Mutating a nanobody against an ABM domain-containing protein

The target is an ABM domain-containing protein from Acetobacteraceae.

Target sequence: MSCEIVRAFTVLPSQIETFESTYGPEGPWARLYRNVRDYRGTRLIADMAKRGDYIAIDEWSSHEAWLAFQNDHPDAFAALDAACSPLLQTMTFIGAFRVVSP

Starting nanobody binder, numbered sequentially: QVQLVESGGGMVQPGGSLRLSCAASGFDVGHYYMSWVRRAPGKGPEWVSTIRFFPGYKYYADSVKGRFTISRDNAKNTLYLQMNSLKPEDTALYYCARLRGAAPSVEYIDYWGQGTQVTVSS

The predicted pose of the binder on its target:
């Protein structure tokens, strides 16, 4: 039922602090998801061996809830993604995952 | 190796239709923002359309809205552009592009194909 949306990022070295703030509690992603009941949070994790490499894991109550949000807010989501482009070398959507074991 | 190979261009009369294809290899088209960009003779690159990674929301330049449809087939790893009601001003070399992030500006394009020529003339 719950769904993990996984993205990978390679961030420009000079932009690491700004990138991490983007996912912080006062950042624009937190603002976008404010009052979105089915959004359960994001874990942003940094690769310990490759400075600037990150995984973002967005938790949603269901895959359908994620799809509904995307369909209801396509411009707001895309605008924020586009605003992040100057921080990145790459962004890759890894997939939508079902939790099999806690 | 990332490769993008466009095809499906040609000559058509005004009001005609074409379907462009972009065969991708070395990555999955469904994992990136993917765009069509065109370059008319003597002009700089112009963004045409973008499709987002899953679930695949689609974006269009005002000049092509209602006439062009971007799509992809993840099983064939192929991006498409259906172009209807073609006009002489649509004449251009059309490129398939993988975006670095989500911004459709040429400065944020990772990879391009060689392009496929579309010519609309009476």
């Amino acid at each position: 039922m719950s769904c993990e949306i996984v993205r990978a990022f390679t961030v420009l070295p000079s932009q690491i602090e700004t990138f991490e703030s983007t996912y912080g509690p006062e950042g624009p992603w937190a603002r976008l998801y404010r009052n979105v009941r089915d959004y359960r949070g994001t874990r942003l994790i940094a690769d310990m061996a490759k400075r600037g490499d990150y995984i973002a894991i967005d938790e949603w109550s269901s895959h359908e809830a994620w799809l509904a949000f995307q369909n209801d807010h396509p411009d707001a989501f895309a605008a924020l993604d586009a605003a992040c482009s100057p921080l990145l070398q790459t962004m890759t959507f890894i997939g939508a995952f079902r939790v099999v074991s806690p | 190796q990332v490769q993008l190979v466009e095809s499906g261009g040609g000559m058509v009369q005004p009001g005609g239709s074409l379907r462009l294809s972009c065969a991708a290899s070395g990555f999955d088209v469904g994992h990136y923002y993917m765009s069509w960009v065109r370059r008319a003779p003597g002009k700089g690159p112009e963004w045409v359309s973008t499709i987002r990674f899953f679930p695949g929301y689609k974006y269009y330049a005002d000049s092509v809205k209602g006439r062009f449809t971007i799509s992809r087939d993840n099983a064939k790893n192929t991006l498409y552009l259906q172009m209807n009601s073609l006009k002489p001003e649509d004449t251009a070399l059309y490129y398939c592009a993988r975006l670095r992030g989500a911004a459709p500006s040429v400065e944020y394009i990772d990879y391009w194909g060689q392009g496929t020529q579309v010519t609309v003339s009476s």

All structures and shifts in binding described here come from computation, not measurement.

1. How would binding shift if the binder took on F54G and P55G? Prediction: It would likely weaken greatly. In the starting design's CDR2 loop, Phe54 touches target Trp66, Leu67 and Phe93, while Pro55 meets target Gln70. The variant cannot be placed reliably on the target. Two glycines remove both side chains and may loosen the loop, but their effects cannot be separated here.

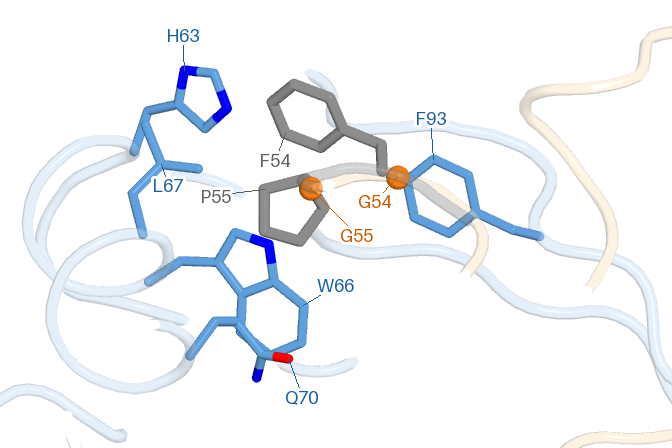
F54G and P55G laid onto the earlier pose near target Trp66, Leu67, Gln70 and Phe93, with old side chains gray, new ones orange and target residues blue. Only one of the repeated predictions is pictured each time, with dashes for its possible hydrogen bonds; the description keeps to bonds found in a majority of the models.

2. Would A102V make the binder better? Prediction: Probably not; it looks far worse than the start. Ala102 in CDR3 nestles against target Asp81 and Ala82, and its backbone hydrogen-bonds to target Ser85. No convincing complex emerges with valine, whose branched side chain may crowd this helix.

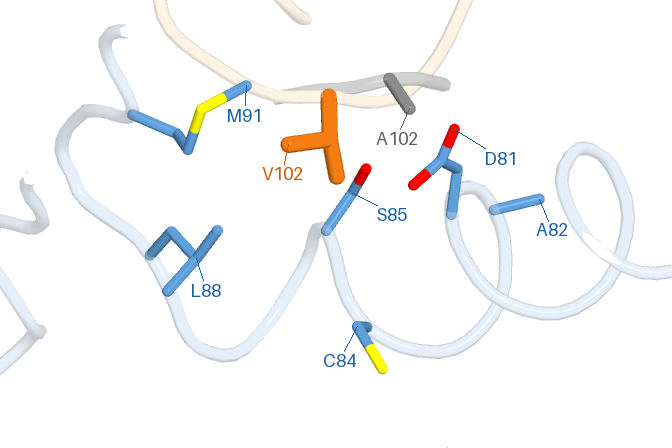
A102V beside target Asp81, Ala82 and Ser85.

3. Do you think H31W with Y59I pushes affinity up or down? Prediction: Down, far below the start. His31 in CDR1 touches target Phe93 and shares a backbone hydrogen bond with it. Tyr59 in CDR2 bonds to the backbone of target Pro74 and leans on Ala78. Tryptophan adds bulk and isoleucine lacks a hydroxyl; with the variant's placement uncertain, either could be responsible.

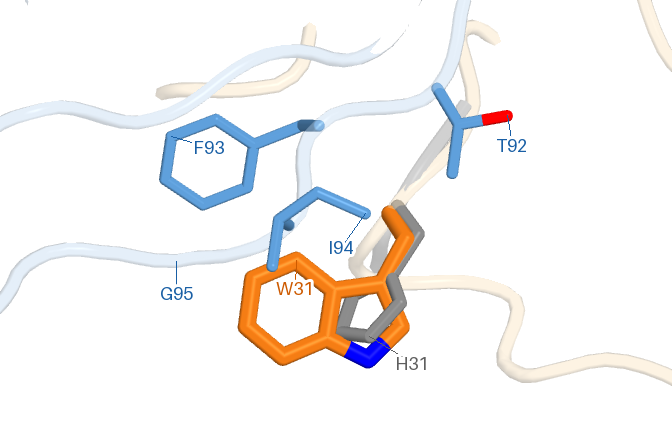
H31W laid onto the earlier pose near target Thr92 and Phe93.

4. With Y59D, would the binder hold the target more firmly? Prediction: No, much less firmly than the start. Aspartate is probably too short to reach target Pro74 as binder Tyr59 does, and when charged it cannot donate a hydrogen bond to a backbone carbonyl. It also lacks the ring that covers target Ala78. No dependable structure confirms this reading.

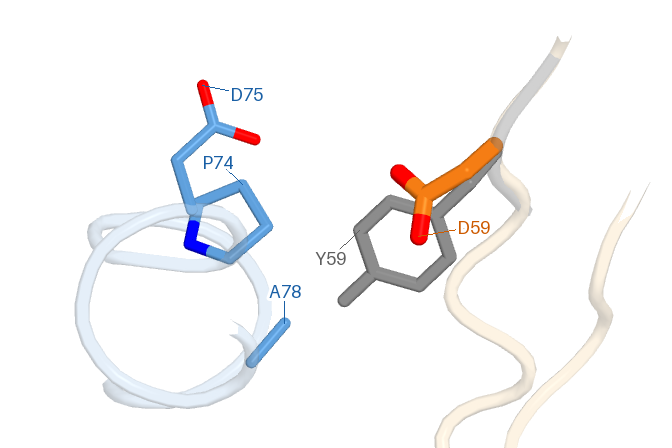
Y59D laid onto the earlier pose near target Pro74, Asp75 and Ala78.

5. Is R52K a better, worse or equivalent binder? Prediction: Far worse than the start. Arg52 in CDR2 hydrogen-bonds to target Gln70 and lies against Phe77. Lysine preserves the positive charge yet leaves the binding arrangement uncertain, suggesting that side-chain shape or hydrogen-bond geometry matters more here than charge.

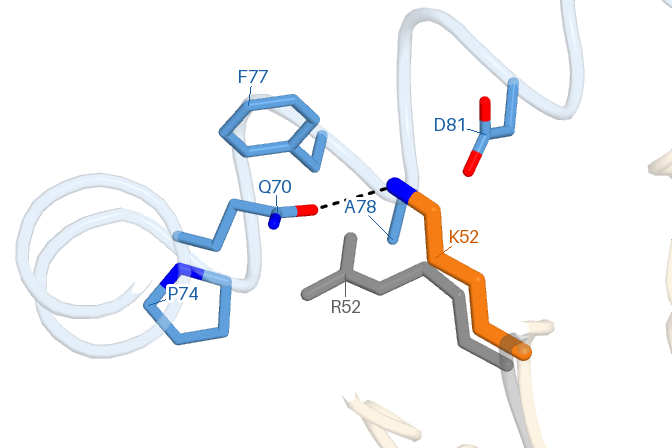
R52K beside target Gln70 and Phe77.

6. What would happen to binding with A102N and Y108T? Prediction: It would likely fall far below the start. In CDR3, Ala102 fits against target Asp81 and Ala82, and Tyr108 covers target Ser85 and Pro86. Asparagine may crowd the first patch and threonine may fall short of the second, but the variant gives no trustworthy structure to distinguish these possibilities.

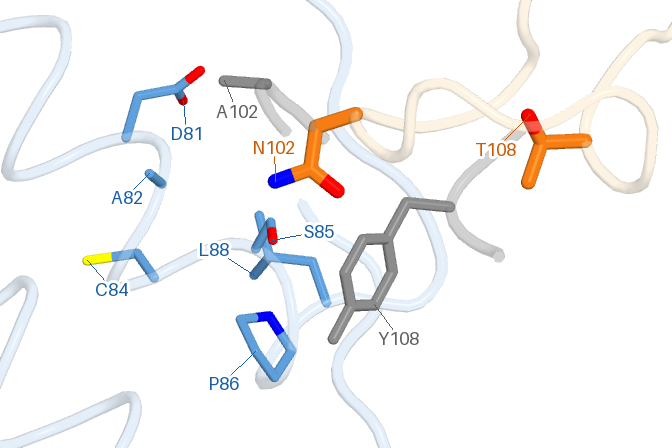
A102N and Y108T near target Asp81, Ala82, Ser85 and Pro86.

7. Would Y33N with F54Y improve the binder? Prediction: Probably not; it looks much worse than the start. Tyr33 in CDR1 hydrogen-bonds to target Asp81 and touches Met91, a span that asparagine may not manage. At binder position 54, tyrosine adds a hydroxyl to a ring facing hydrophobic target Trp66, Leu67 and Phe93. The new contacts are uncertain, and neither mutation can be blamed alone.

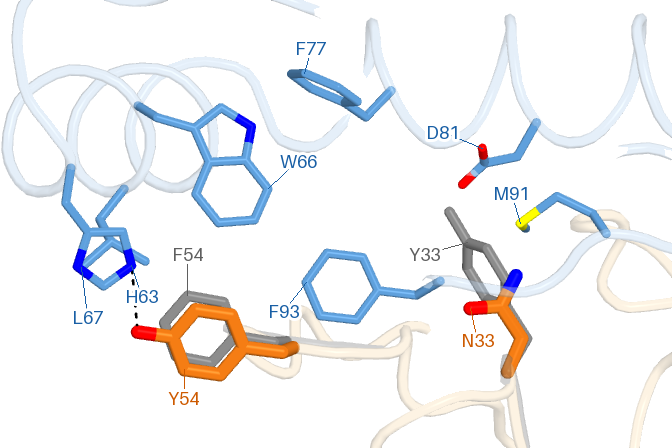
Y33N and F54Y near target Trp66, Leu67, Asp81, Met91 and Phe93.

8. Does F54L move affinity up or down? Prediction: Down sharply from the start. Leucine is hydrophobic like binder Phe54, so it might seem suited to target Trp66, Leu67 and Phe93. Yet the variant finds no clear seat on the target. Hydrophobicity alone appears insufficient, and the old contacts do not explain why.

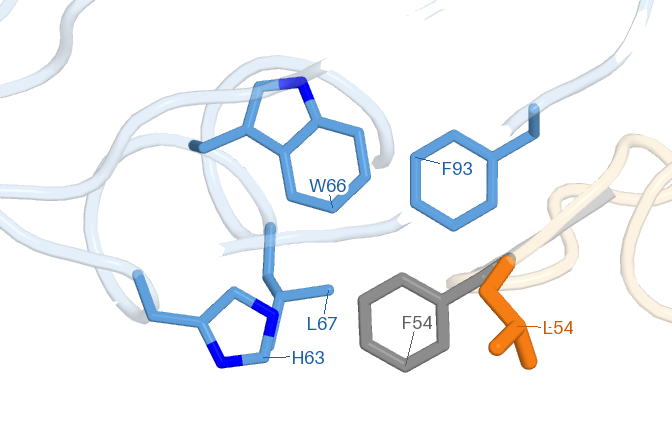
F54L beside target Trp66, Leu67 and Phe93.

9. Would G101R give the binder a firmer grip? Prediction: No, a far weaker one, so the start remains the best design so far. Gly101 in CDR3 only grazes target Ser85, Leu88 and Met91. Arginine yields no credible complex, perhaps because there is little room for a side chain or because the loop needs glycine's backbone freedom.

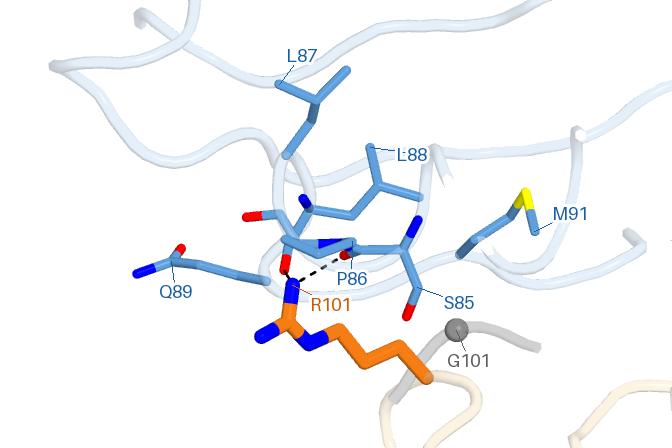
G101R beside target Ser85, Leu88 and Met91.

10. How would you rate H31N: better, worse or equivalent? Prediction: Better than the start. Binder Asn31 keeps the backbone hydrogen bond to target Phe93, on a strand, but gives up histidine's packing against it. A smaller polar side chain may let the backbones pair more comfortably, though the contacts alone do not explain the gain. H31N is carried forward.

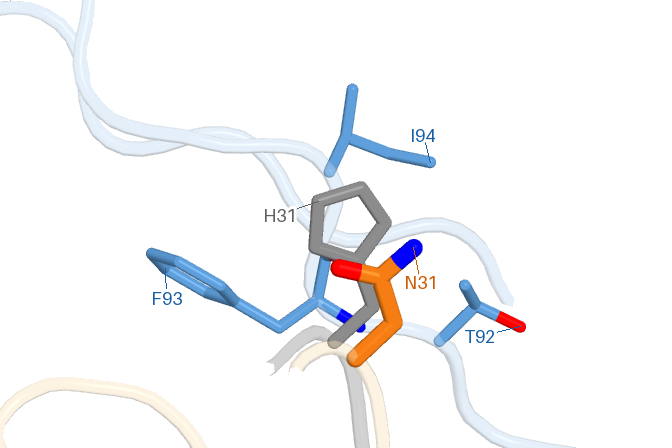
H31N beside target Thr92, Phe93 and Ile94.

11. How would binding respond to R100V? Prediction: It would likely weaken relative to the best design so far. Arg100 in CDR3 lies along target Leu88 and Gln89 and bonds to the backbones of Leu88 and Met91. Valine retains the Gln89 and Met91 contacts but loses Leu88, plausibly for lack of reach. Elsewhere, binder Arg52 trades its bond to target Gln70 for a salt bridge with Asp81, binder Phe53 gains packing with target Arg7 and Met91, and binder Phe54 leaves target His63 and Leu67.

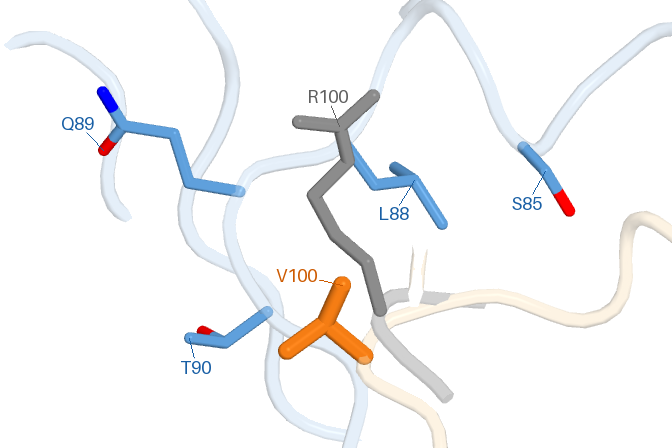
R100V beside target Leu88 and Gln89.

12. Would R100Y make a better binder? Prediction: Probably not; it looks far worse. Tyrosine is large, but its rigid ring may be unable to follow target Leu88 and Gln89, or bond to the Leu88 backbone, as flexible binder Arg100 does. The variant's own contacts remain unresolved.

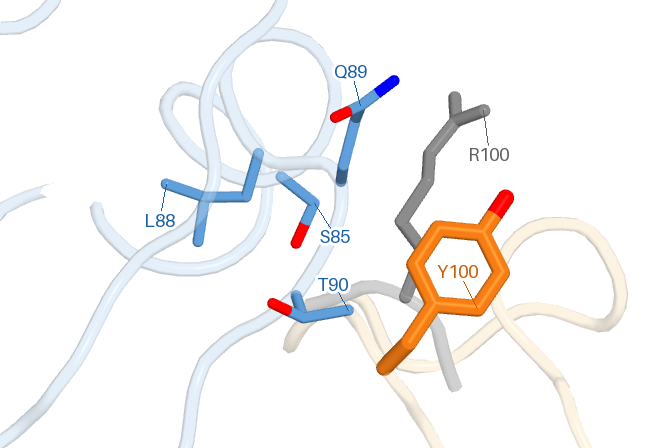
R100Y beside target Leu88 and Gln89.

13. Which way would you expect Y59R to push affinity? Prediction: Down, by a lot. Binder Arg59 forms a salt bridge with target Asp75 but loses tyrosine's hydrogen bond to Pro74 and contact with Ala78. Binder Tyr57 picks up target Ala78 while losing Gln70 packing and a bond to the Asn71 backbone, and binder Phe54 loses target His63. One new charge pair apparently cannot repay these losses.

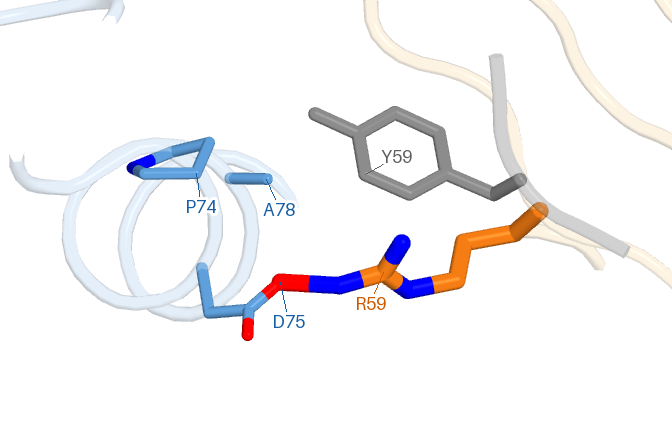
Y59R beside target Pro74, Asp75 and Ala78.

14. Would the binder hold on more tightly with A102W? Prediction: No, far less tightly. Binder Ala102 sits close to target Asp81 and Ala82, and tryptophan leaves no reliable fit. Together with the valine result, this suggests that only a small residue lets the loop's backbone reach target Ser85.

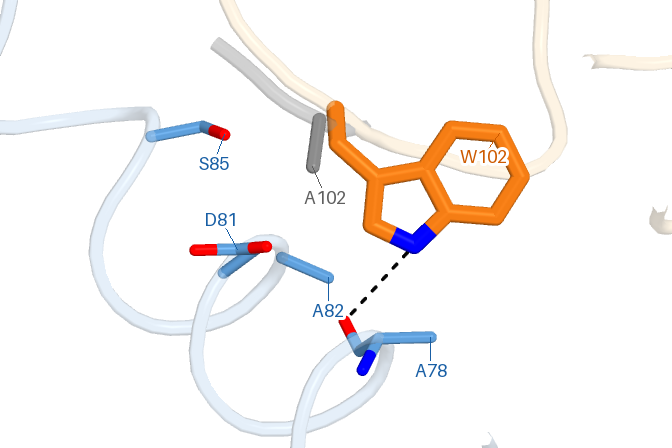
A102W beside target Asp81, Ala82 and Ser85.

15. Is N31W better, worse or equivalent? Prediction: A far worse binder. Binder Asn31 pairs its backbone with target Phe93, whereas the tryptophan variant cannot be positioned with confidence. A bulky ring may obstruct that pairing. This time tryptophan is tested alone, so it may also have contributed to the loss in variant 3.

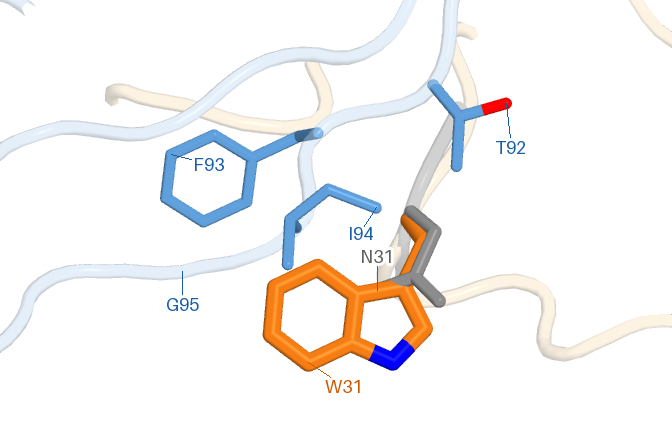
N31W laid onto the earlier pose near target Thr92 and Phe93.

16. How would binding shift with F54G? Prediction: It would probably strengthen. Binder Phe54 contacts target His63, Trp66, Leu67 and Phe93, while glycine merely brushes Phe93. However, binder Asn31 now rests against target Phe93, binder Arg52 bonds to the target Pro74 backbone, and binder Phe53 meets target Arg7, although binder Tyr57 loses target Gln70 and Asn71. Glycine may let the loop resettle in a way leucine cannot. Variant 1 also had Gly54, but lacked Pro55 and still carried His31; either difference could matter. F54G is kept.

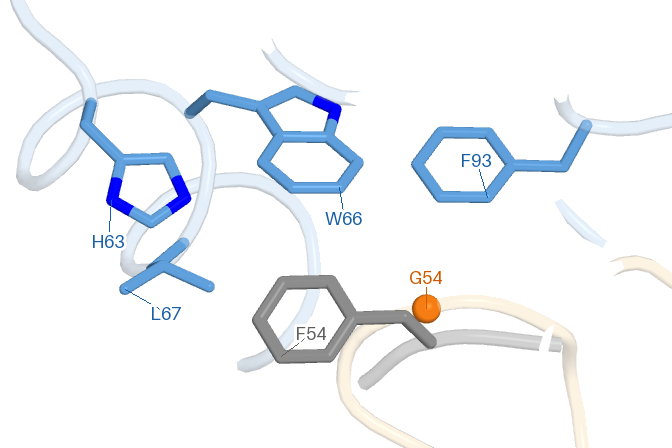
F54G beside target His63, Trp66, Leu67 and Phe93.

17. Would R52Q with Y57L make the binder better? Prediction: Probably, yes. Binder Gln52 keeps the hydrogen bond to target Gln70 while giving up arginine's contacts with Pro74 and Phe77. Leu57, also in CDR2, retains tyrosine's packing against target Pro74 and adds Gln70. The smaller pair may fit this helical surface more easily, though neither earns the credit alone. Both join the best design so far.

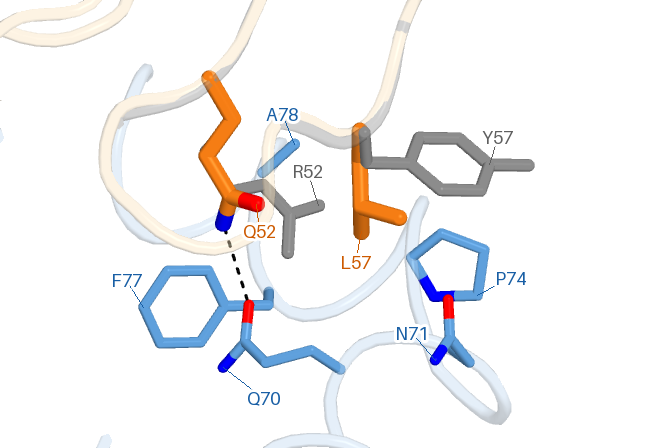
R52Q and Y57L near target Gln70, Pro74 and Phe77.

18. Does F53Y send affinity up or down? Prediction: Neither direction, it seems. Phe53 in CDR2 touches target Arg7, Phe77, Met91 and Phe93. Tyrosine adds a hydrogen bond to Arg7 but sheds Phe77 and Met91, and binder Asn31 loses its packing with target Phe93. The polar gain may roughly offset the lost packing. The binder keeps Phe53.

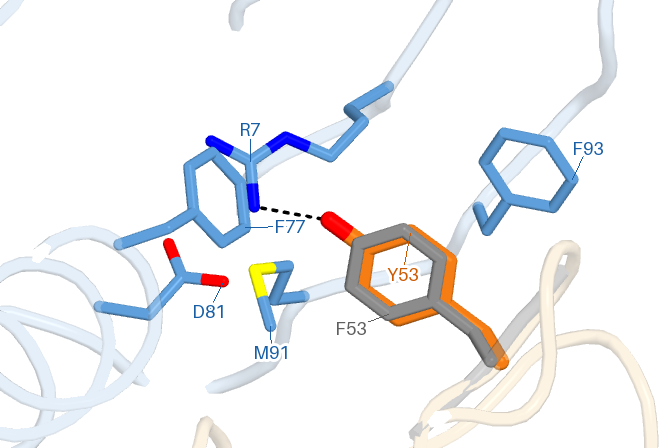
F53Y among target Arg7, Phe77, Met91 and Phe93.

19. With Y59V and A103W, would the binder hold more firmly? Prediction: No, much less firmly. Binder Tyr59 bonds to target Pro74 and lies against it and Ala78. Ala103 in CDR3 touches target Ala82 and bonds through its backbone to Ser85. Valine lacks the hydroxyl and tryptophan may crowd the helix, but the complex is too uncertain to say which matters.

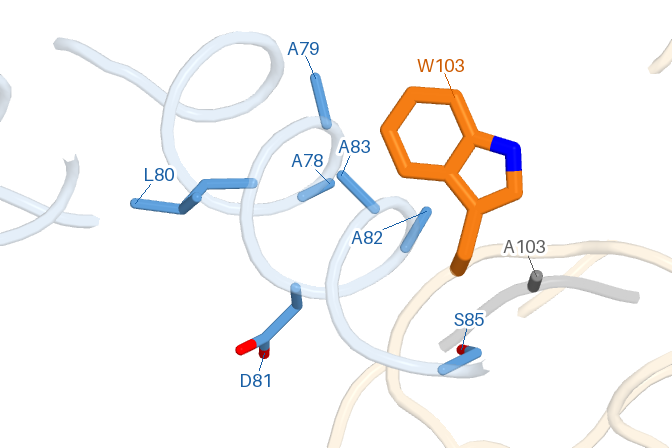
A103W laid onto the earlier pose near target Ala82 and Ser85.

The best design overall is variant 17, carrying H31N, R52Q, F54G and Y57L. It is predicted to bind far better than the start, with a confidently modelled interface.

Final sequence: QVQLVESGGGMVQPGGSLRLSCAASGFDVGNYYMSWVRRAPGKGPEWVSTIQFGPGLKYYADSVKGRFTISRDNAKNTLYLQMNSLKPEDTALYYCARLRGAAPSVEYIDYWGQGTQVTVSS

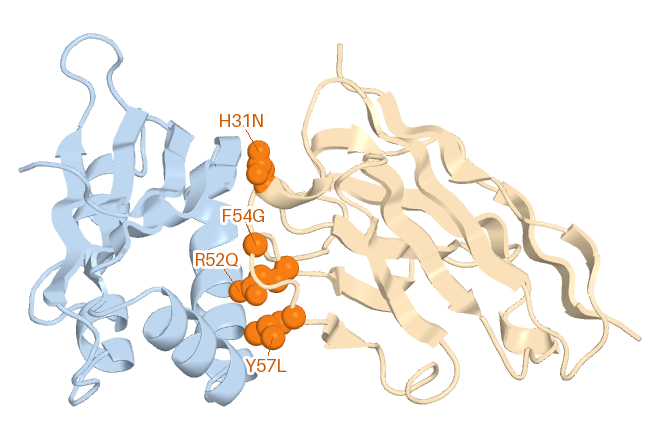
The final complex, with the target pale blue, the binder pale orange and side chains that differ from the start as orange spheres.

What does this target want from a binder? Along its strands, the predictions favor backbone pairing, from a compact binder Asn31 to target Phe93 and from a long, flexible binder Arg100 to target Met91, with the arginine also reaching Leu88. Binder Tyr32 and Tyr33 hydrogen-bond to target Thr92 and Asp81, though neither is tested alone. Binder position 53 accepts either phenylalanine or tyrosine against target Arg7 and Phe93.

Along the helices, the predictions favor binder Tyr59 against target Pro74 and Ala78, the binder pair Gln52 and Leu57 near target Gln70, and binder Gly54 next to Pro55, which now covers target Trp66 and Leu67. In CDR3, the favored design keeps Gly101, Ala102 and Ala103 small near target Ser85, with binder Tyr108 over target Pro86. The predictions argue against tryptophan at binder position 31, lysine at 52, leucine at 54, valine or tyrosine at 100, bulk at 101 or 102, and giving up Tyr59, even for a salt bridge.